A nanobody against a methylated-DNA-[protein]-cysteine S-methyltransferase DNA binding domain

The nanobody covers a mostly helical face of this DNA binding domain-containing protein, where tryptophans, histidines and small side chains lie among charged groups. Bear in mind that all the structures and outcomes here come from computation, and none from experiment.

Target sequence: MLAMVADIPAGRVATYGDVAALLGSRGARAVGQVMARYGSDVPWWRVVRAGGRPPSGHAASARPHYEAEGVQLRPSDDADGYRIDLAASRWRP

Starting nanobody: EVQLVESGGGLVQPGGSLRLSCVGSGRTTSRSSMGWYRQAPGQEPEFLARIFLIGTLDYADSVKGRFTISRDLAKSTVYLQMDYLKPEDTAVYYCNAMPGRFGPVAWGQGTQVTVSS

Backbone model:
């Protein structure tokens, strides 16, 4: 799982569901649990919630990474303030 | 307090090489992932490369194959080897230290790289 996250290119993102599907076994919740514990060792900001929501509790800290990597963002009215444009930036290996 | 100092910038001709160094205070390089970014005048900072604590390497596609990040933990130093330099690589180059998902990011002051004939 962590090796797959490490393979997500700069400028691209995957949802927790996308990662779970590529591993062929576990749901998005299980991916979220591993990311919460070990995410500091990988580009954790490239794994996002459904609908292009930034990682929970990390919208502000993740945003500079998206901007520096050319990830397309859209304004949002929710507490996060923005969404990742999945149509533009979704990783499909 | 975390301090990072970049060095190794300068003027180089197209096709040339430079090696940038980033020296971190204390145990910064052994406790943080270390990244390289650059910023040209009037532009947003651009991600180049990052080395994570466990040794995972991450490169922007725009520099993959030309730039190599490495570290020397004994010297508390992270390097960016830049080969086949082009005029569009002209920028101020910065390193940063990211101790985790929540800790404050520390930045160096930057070192100028100019690629011109």
């Amino acid at each position: 799982m962590l090796a797959m996250v490490a393979d997500i290119p700069a400028g691209r993102v995957a949802t927790y569901g996308d990662v779970a599907a590529l591993l062929g076994s576990r749901g998005a919740r299980a991916v979220g649990q591993v990311m919460a514990r070990y995410g500091s060792d990988v580009p954790w900001w490239r794994v996002v919630r459904a609908g292009g929501r930034p990682p929970s509790g990390h919208a502000a800290s993740a945003r500079p990474h998206y901007e520096a990597e050319g990830v397309q963002l859209r304004p949002s009215d929710d507490a996060d303030g923005y969404r990742i444009d999945l149509a533009a930036s979704r990783w499909r290996p | 307090e975390v301090q990072l100092v970049e060095s190794g910038g300068g003027l180089v001709q197209p096709g040339g090489s430079l090696r940038l160094s980033c020296v971190g205070s204390g145990r910064t390089t052994s406790r943080s992932s270390m990244g390289w970014y650059r910023q040209a005048p009037g532009q947003e900072p651009e991600f180049l490369a990052r080395i994570f604590l466990i040794g995972t390497l991450d490169y922007a596609d725009s520099v993959k194959g030309r730039f190599t990040i490495s570290r020397d933990l004994a010297k508390s130093t992270v390097y960016l080897q830049m080969d086949y330099l082009k005029p569009e690589d002209t920028a101020v180059y910065y390193c940063n230290a990211m101790p985790g998902r929540f800790g404050p990011v520390a930045w160096g002051q930057g070192t100028q790289v100019t690629v011109s004939s």

Numbering is sequential along each chain, and mutations always refer to the binder. At the start, framework residues Tyr37 and Phe47 rest on the target around Ala68. In CDR2, Phe52 covers target Asp41, Val42 and Pro43, while Asp58 forms a salt bridge with target Arg46. CDR3 reaches the target's Trp44, Trp45, His58 and His65.

R101P+V105L is predicted to improve binding. In CDR3, Arg101 hydrogen bonds to the backbone of target Ala36 and lies against Gly39, Ser40, Trp44 and His58, whereas proline only grazes Ser40. The longer Leu105, however, reaches target His65, taking over from binder Met98. Binder Phe52 gains target Trp45, Met98 gains Trp44, and Phe102 gains Gly39. This repacking may outweigh the lost arginine contacts, though neither mutation can be credited alone. The pair becomes the running best.

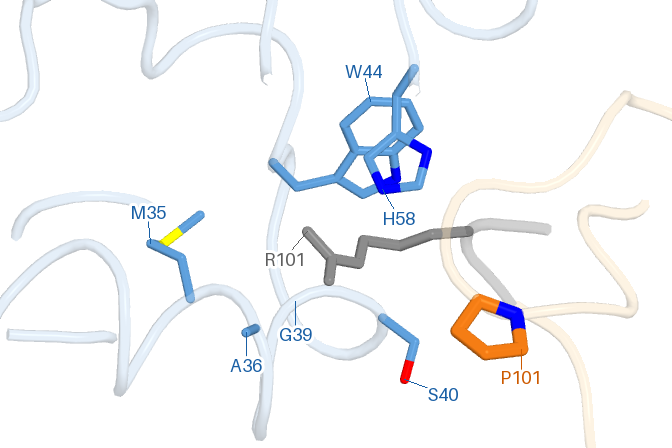
R101P near target Ala36, Gly39, Ser40, Trp44 and His58, with the old side chain gray, the new one orange and target residues blue. Only one of the repeated predictions is pictured each time, with dashes for its possible hydrogen bonds; only those that persist from model to model count as bonds in the text.

R50N+L53T scores far below the running best, and no reliable pose emerges. Both CDR2 residues sit at the margin, Arg50 near target Trp45 and His65 and Leu53 near Asp41, so their contacts do not explain the drop.

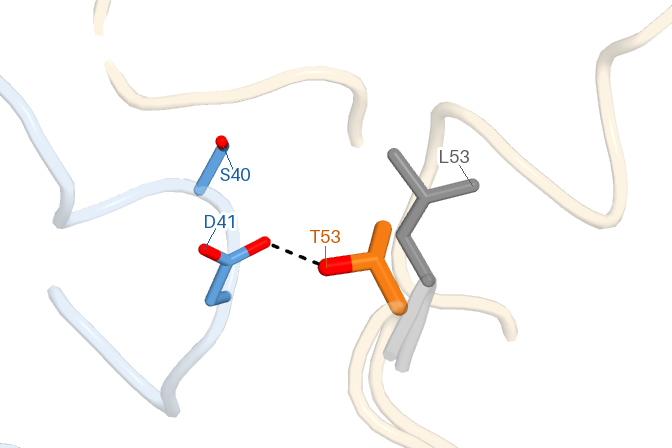
L53T beside target Ser40 and Asp41.

D58W+G103H is predicted to be strongly deleterious, leaving the binder's placement uncertain. Tryptophan cannot replace the salt bridge from Asp58 to target Arg46, and histidine adds bulk where CDR3 skims target Ser61. Either could be responsible.

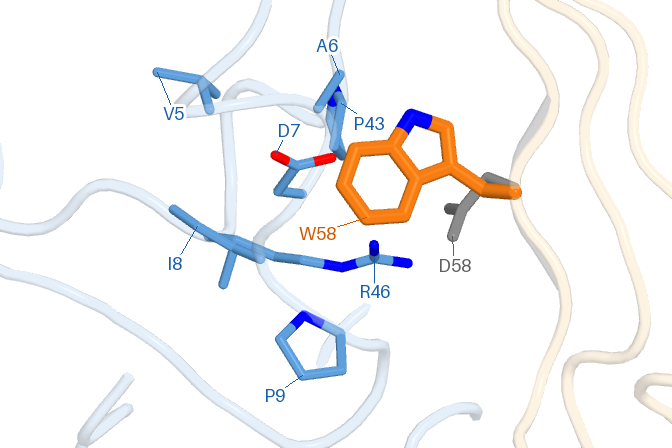
D58W, laid onto the earlier pose, near target Ala6, Pro9, Pro43 and Arg46.

F102L is expected to reduce affinity. Leucine keeps this CDR3 position's packing on target Trp44 and His58 and its backbone hydrogen bond to Ser61, but loses Gly39. The broad, flat phenyl ring probably fills the site better.

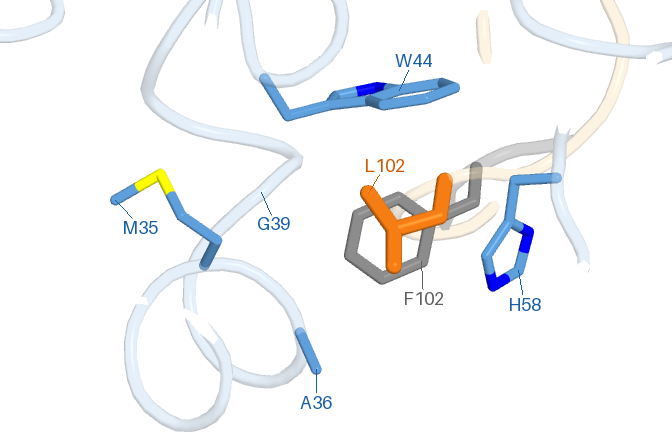
F102L among target Met35, Ala36, Gly39, Trp44 and His58.

I54A+M98P is predicted to impair binding severely. In CDR2, alanine hardly reaches target Asp41, which Ile54 lies against. In CDR3, proline gives up the contacts of Met98 with target Trp44 and Trp45, and may also distort the loop.

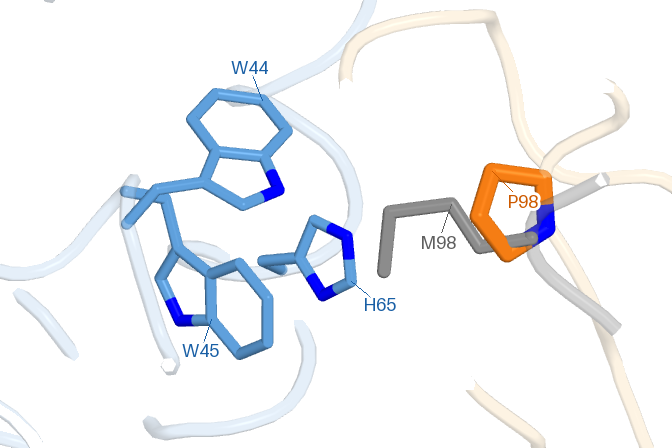
M98P near target Trp44, Trp45 and His65.

T56N scores below the running best. Thr56 in CDR2 only brushes target Ala6 and Asp41, while asparagine packs on Ala6 and hydrogen bonds to Asp7. Binder Met98 also gains target Ser40, but Phe52 and Ile54 both lose Asp41, which suggests the new contacts come at the cost of more useful ones.

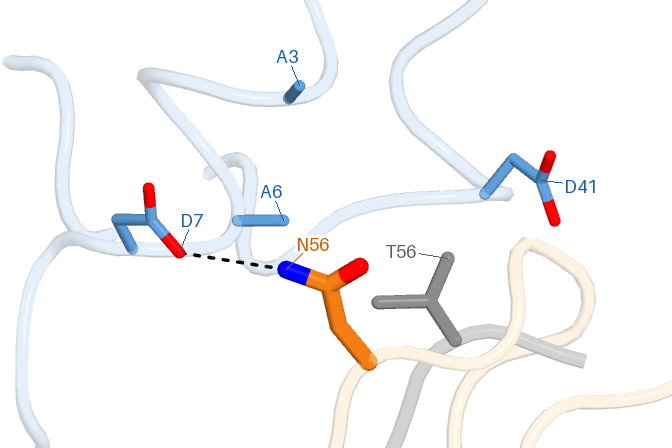
T56N with target Ala3, Ala6, Asp7 and Asp41.

F52L+L53Q is expected to reduce affinity sharply, and the complex cannot be modelled with confidence. The ring of Phe52 spans target Asp41, Val42, Pro43 and Trp45, while Leu53 is peripheral. Losing that ring is the likelier cause, though it is not tested alone.

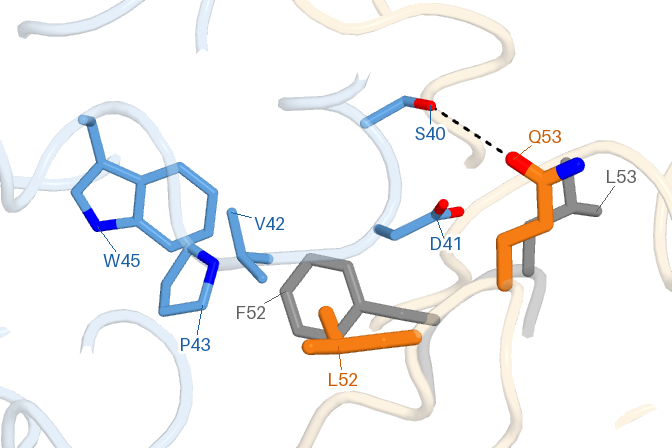
F52L+L53Q beside target Asp41, Val42, Pro43 and Trp45.

D58N+F102Y scores far below the running best. Asn58 still hydrogen bonds to target Arg46, but without the charge pairing. Tyr102 gains a hydrogen bond to the backbone of target Met35 and loses Gly39, and binder Thr56 picks up Ala6. Even conservative substitutions can apparently be costly at one or both of these positions.

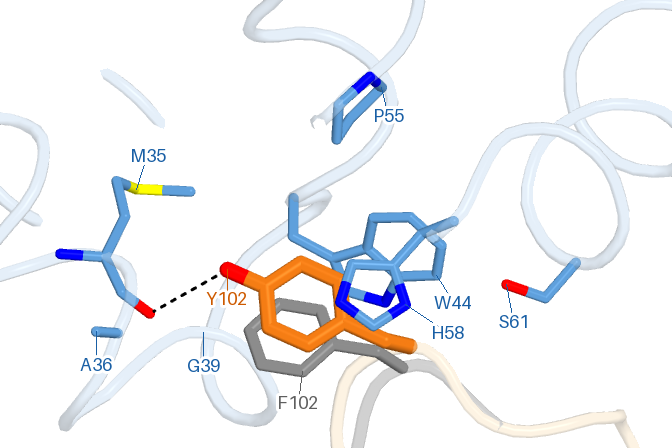
F102Y among target Met35, Gly39, Trp44, His58 and Ser61.

M98F+F102I is predicted to be highly deleterious and yields no dependable pose. It puts a rigid ring where flexible Met98 meets target Trp44 and Trp45, and removes the ring that fits beside Gly39 and His58. Both could disturb CDR3 packing.

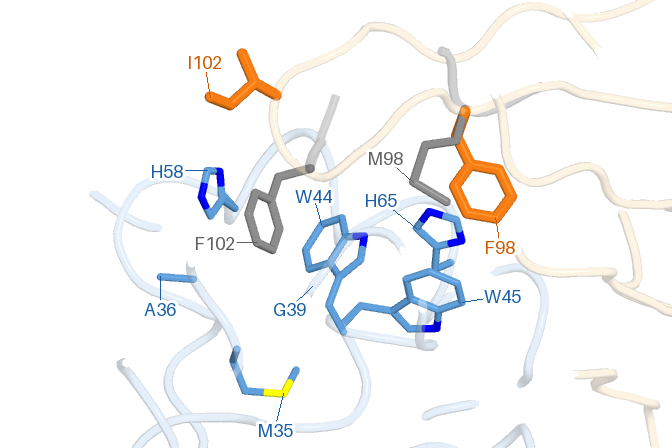
M98F+F102I, laid onto the earlier pose, near target Gly39, Trp44, Trp45 and His58.

I54K is expected to enhance affinity. Lysine packs on target Asp41 just as isoleucine does, so the contacts alone show no gain. A plausible explanation is that it brings a positive charge next to the carboxylate. The mutation joins the running best.

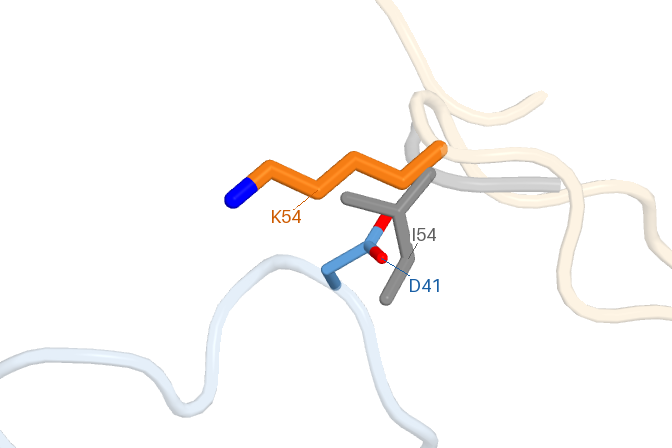
I54K beside target Asp41.

R50N+F102L scores far below the running best, with no trustworthy pose. F102L alone, on the earlier background, has a milder predicted cost and stays docked. Suspicion therefore falls on R50N, now seen in two such collapses. Arg50 makes little contact with the target and may support the binder's own structure.

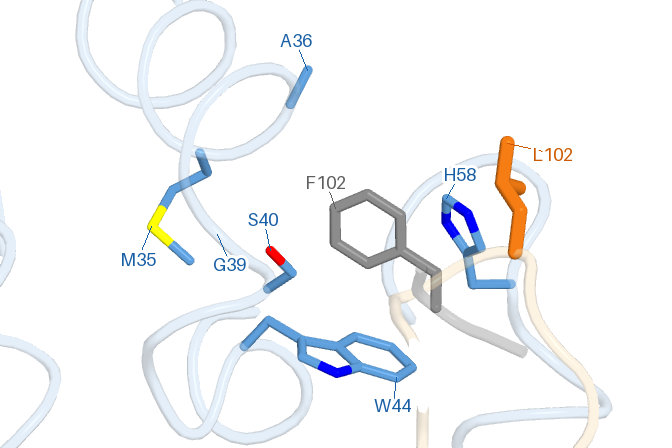
F102L near target Gly39, Ser40, Trp44 and His58.

D58W+P104S is predicted to impair binding greatly, again without a settled pose. The salt bridge to target Arg46 is removed, along with a proline near target Ser61 that may stiffen CDR3. Every replacement of Asp58 so far fares badly, although always with a second mutation.

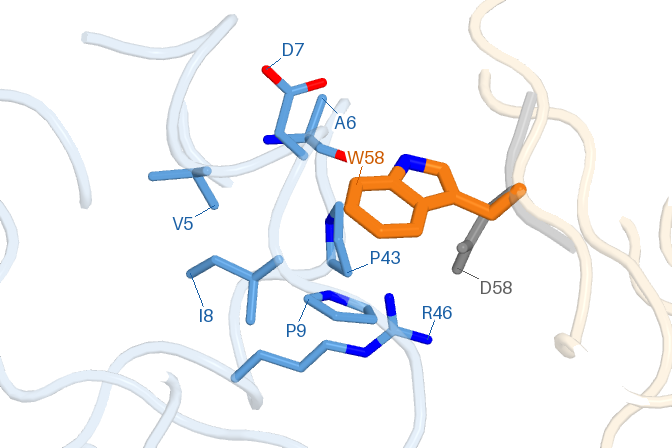
D58W, laid onto the earlier pose, with target Ala6, Asp7, Pro43 and Arg46.

F52P+L105W is expected to reduce affinity drastically, and no clear binding mode is found. Proline removes the aromatic cover over target Asp41 to Pro43 and Trp45, while tryptophan may be too large for the place of Leu105 against target His65.

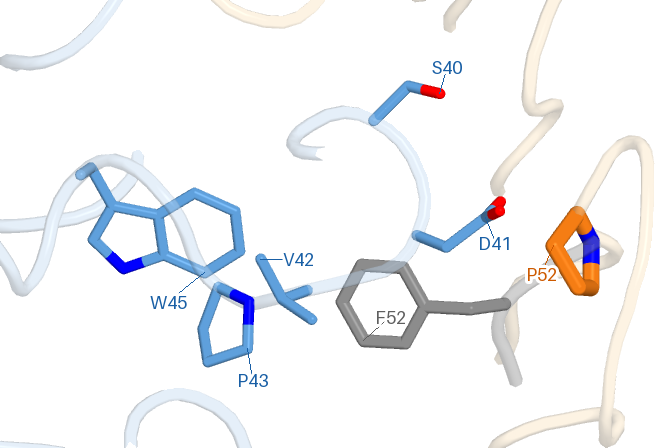
F52P beside target Asp41, Val42, Pro43 and Trp45.

L53Y+L105V is predicted to be strongly deleterious. Tyr53 stays as marginal to target Asp41 as leucine, but the return to Val105 loses target His65. Binder Met98 shifts from Trp44 back to His65, and Phe102 loses Gly39 and Trp44, although Pro101 picks up Trp44. Binder Asp58 also comes close to the similarly charged target Glu69. This hints that Leu105 helps seat CDR3, though tyrosine may share the blame.

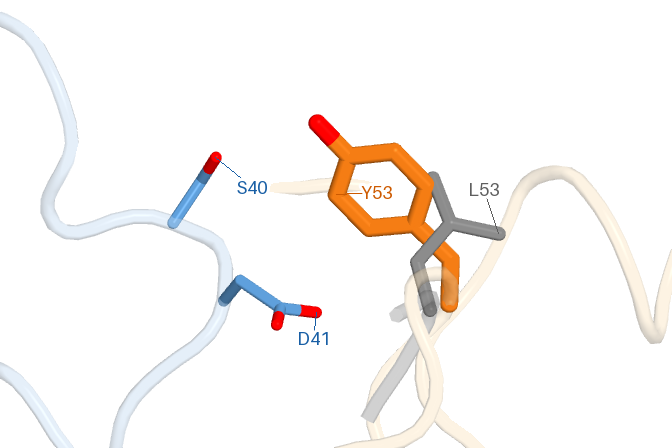
L53Y near target Ser40 and Asp41.

K54F+P104D scores below the running best. Phe54 still packs on target Asp41 and adds a backbone hydrogen bond to it, while Asp104 remains at the fringe near Ser61. Binder Thr56 gains hydrogen bonds to Asp41 and Pro101 settles on Ser40, but Phe102 loses Gly39. The added bonds may not make up for the missing positive charge or a looser CDR3.

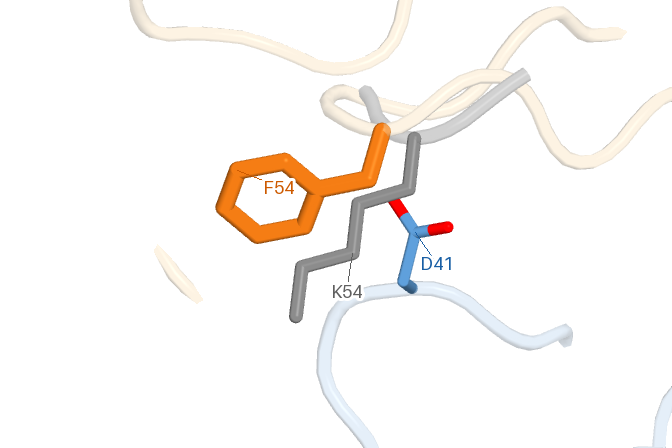
K54F beside target Asp41.

M98E+P99L is predicted to be beneficial. Glutamate trades methionine's packing on target Trp44 and Trp45 for a hydrogen bond to Trp44, whose indole NH is a natural partner for a carboxylate. Binder Phe102 gains target Ser40. Position 99 makes no lasting contact with either residue, so any contribution probably comes through loop shape. Both mutations are carried forward.

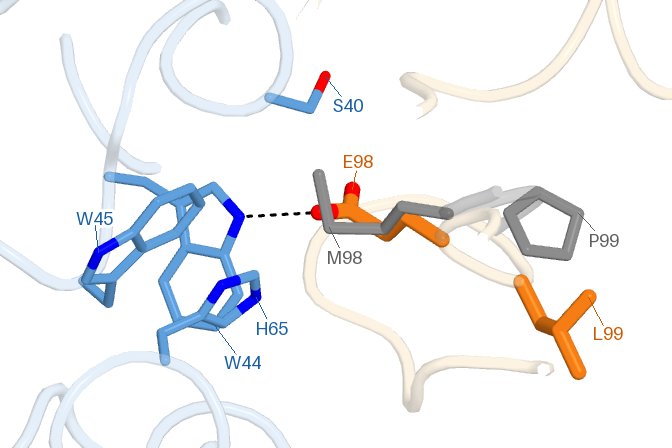
M98E+P99L near target Ser40, Trp44, Trp45 and His65.

F102W+L105I is expected to reduce affinity substantially. Trp102 reaches target Met35 and keeps Ala36, Trp44 and His58, but loses Gly39 and Ser40. Ile105 still meets target His65, and binder Glu98 adds packing on Trp44 and a hydrogen bond to His65. The larger ring may fit poorly, though the branching of isoleucine could matter too.

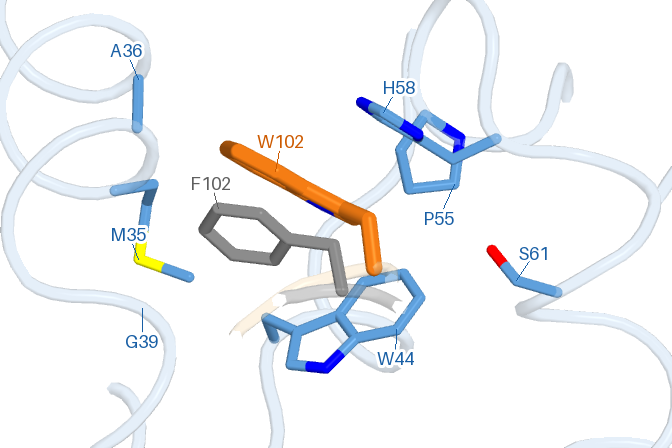
F102W among target Met35, Ala36, Gly39, Trp44 and His58.

L53M is predicted to be neutral. Methionine, like leucine, only skirts target Asp41, consistent with an edge position that tolerates a similar hydrophobic side chain. The running best keeps leucine.

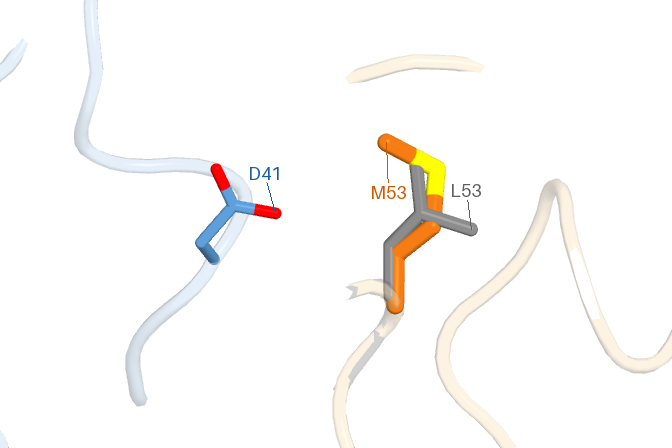
L53M near target Asp41.

The best design overall carries I54K+M98E+P99L+R101P+V105L. It scores far above the starting nanobody, and its interface is predicted with confidence.

Final sequence: EVQLVESGGGLVQPGGSLRLSCVGSGRTTSRSSMGWYRQAPGQEPEFLARIFLKGTLDYADSVKGRFTISRDLAKSTVYLQMDYLKPEDTAVYYCNAELGPFGPLAWGQGTQVTVSS

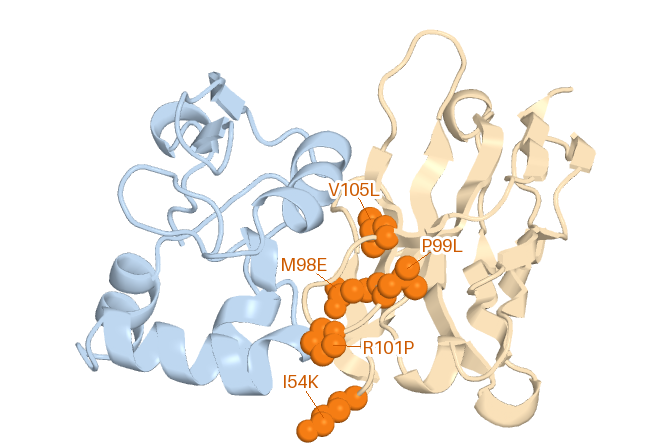
The final complex, with the target pale blue, the binder pale orange and side chains that differ from the start as orange spheres.

For this target, the predictions favor two phenyl rings in the binder's loops: Phe52 over target Asp41, Val42, Pro43 and Trp45, and Phe102 against Ala36, Gly39, Ser40, Trp44 and His58. Around them they favor complementary charges. Binder Asp58 pairs with target Arg46, and in the final model Lys54 forms a salt bridge with target Asp41, whose backbone also hydrogen bonds to binder Thr56. In CDR3, the preferred combination has Glu98 accepting a hydrogen bond from target Trp44 and Leu105 on His65, alongside Leu99 and Pro101. Framework Tyr37 and Phe47, never varied, hold the patch around target Ala68.

The predictions argue against resizing Phe102, replacing Phe52, removing the charge at binder positions 50, 54 or 58, or putting asparagine at 56. Only F102L and T56N among these are tested singly, so the rest are less certain. An extra hydrogen bond is not enough in itself, since several variants gain one and still score lower while losing packing at target Asp41 or Gly39.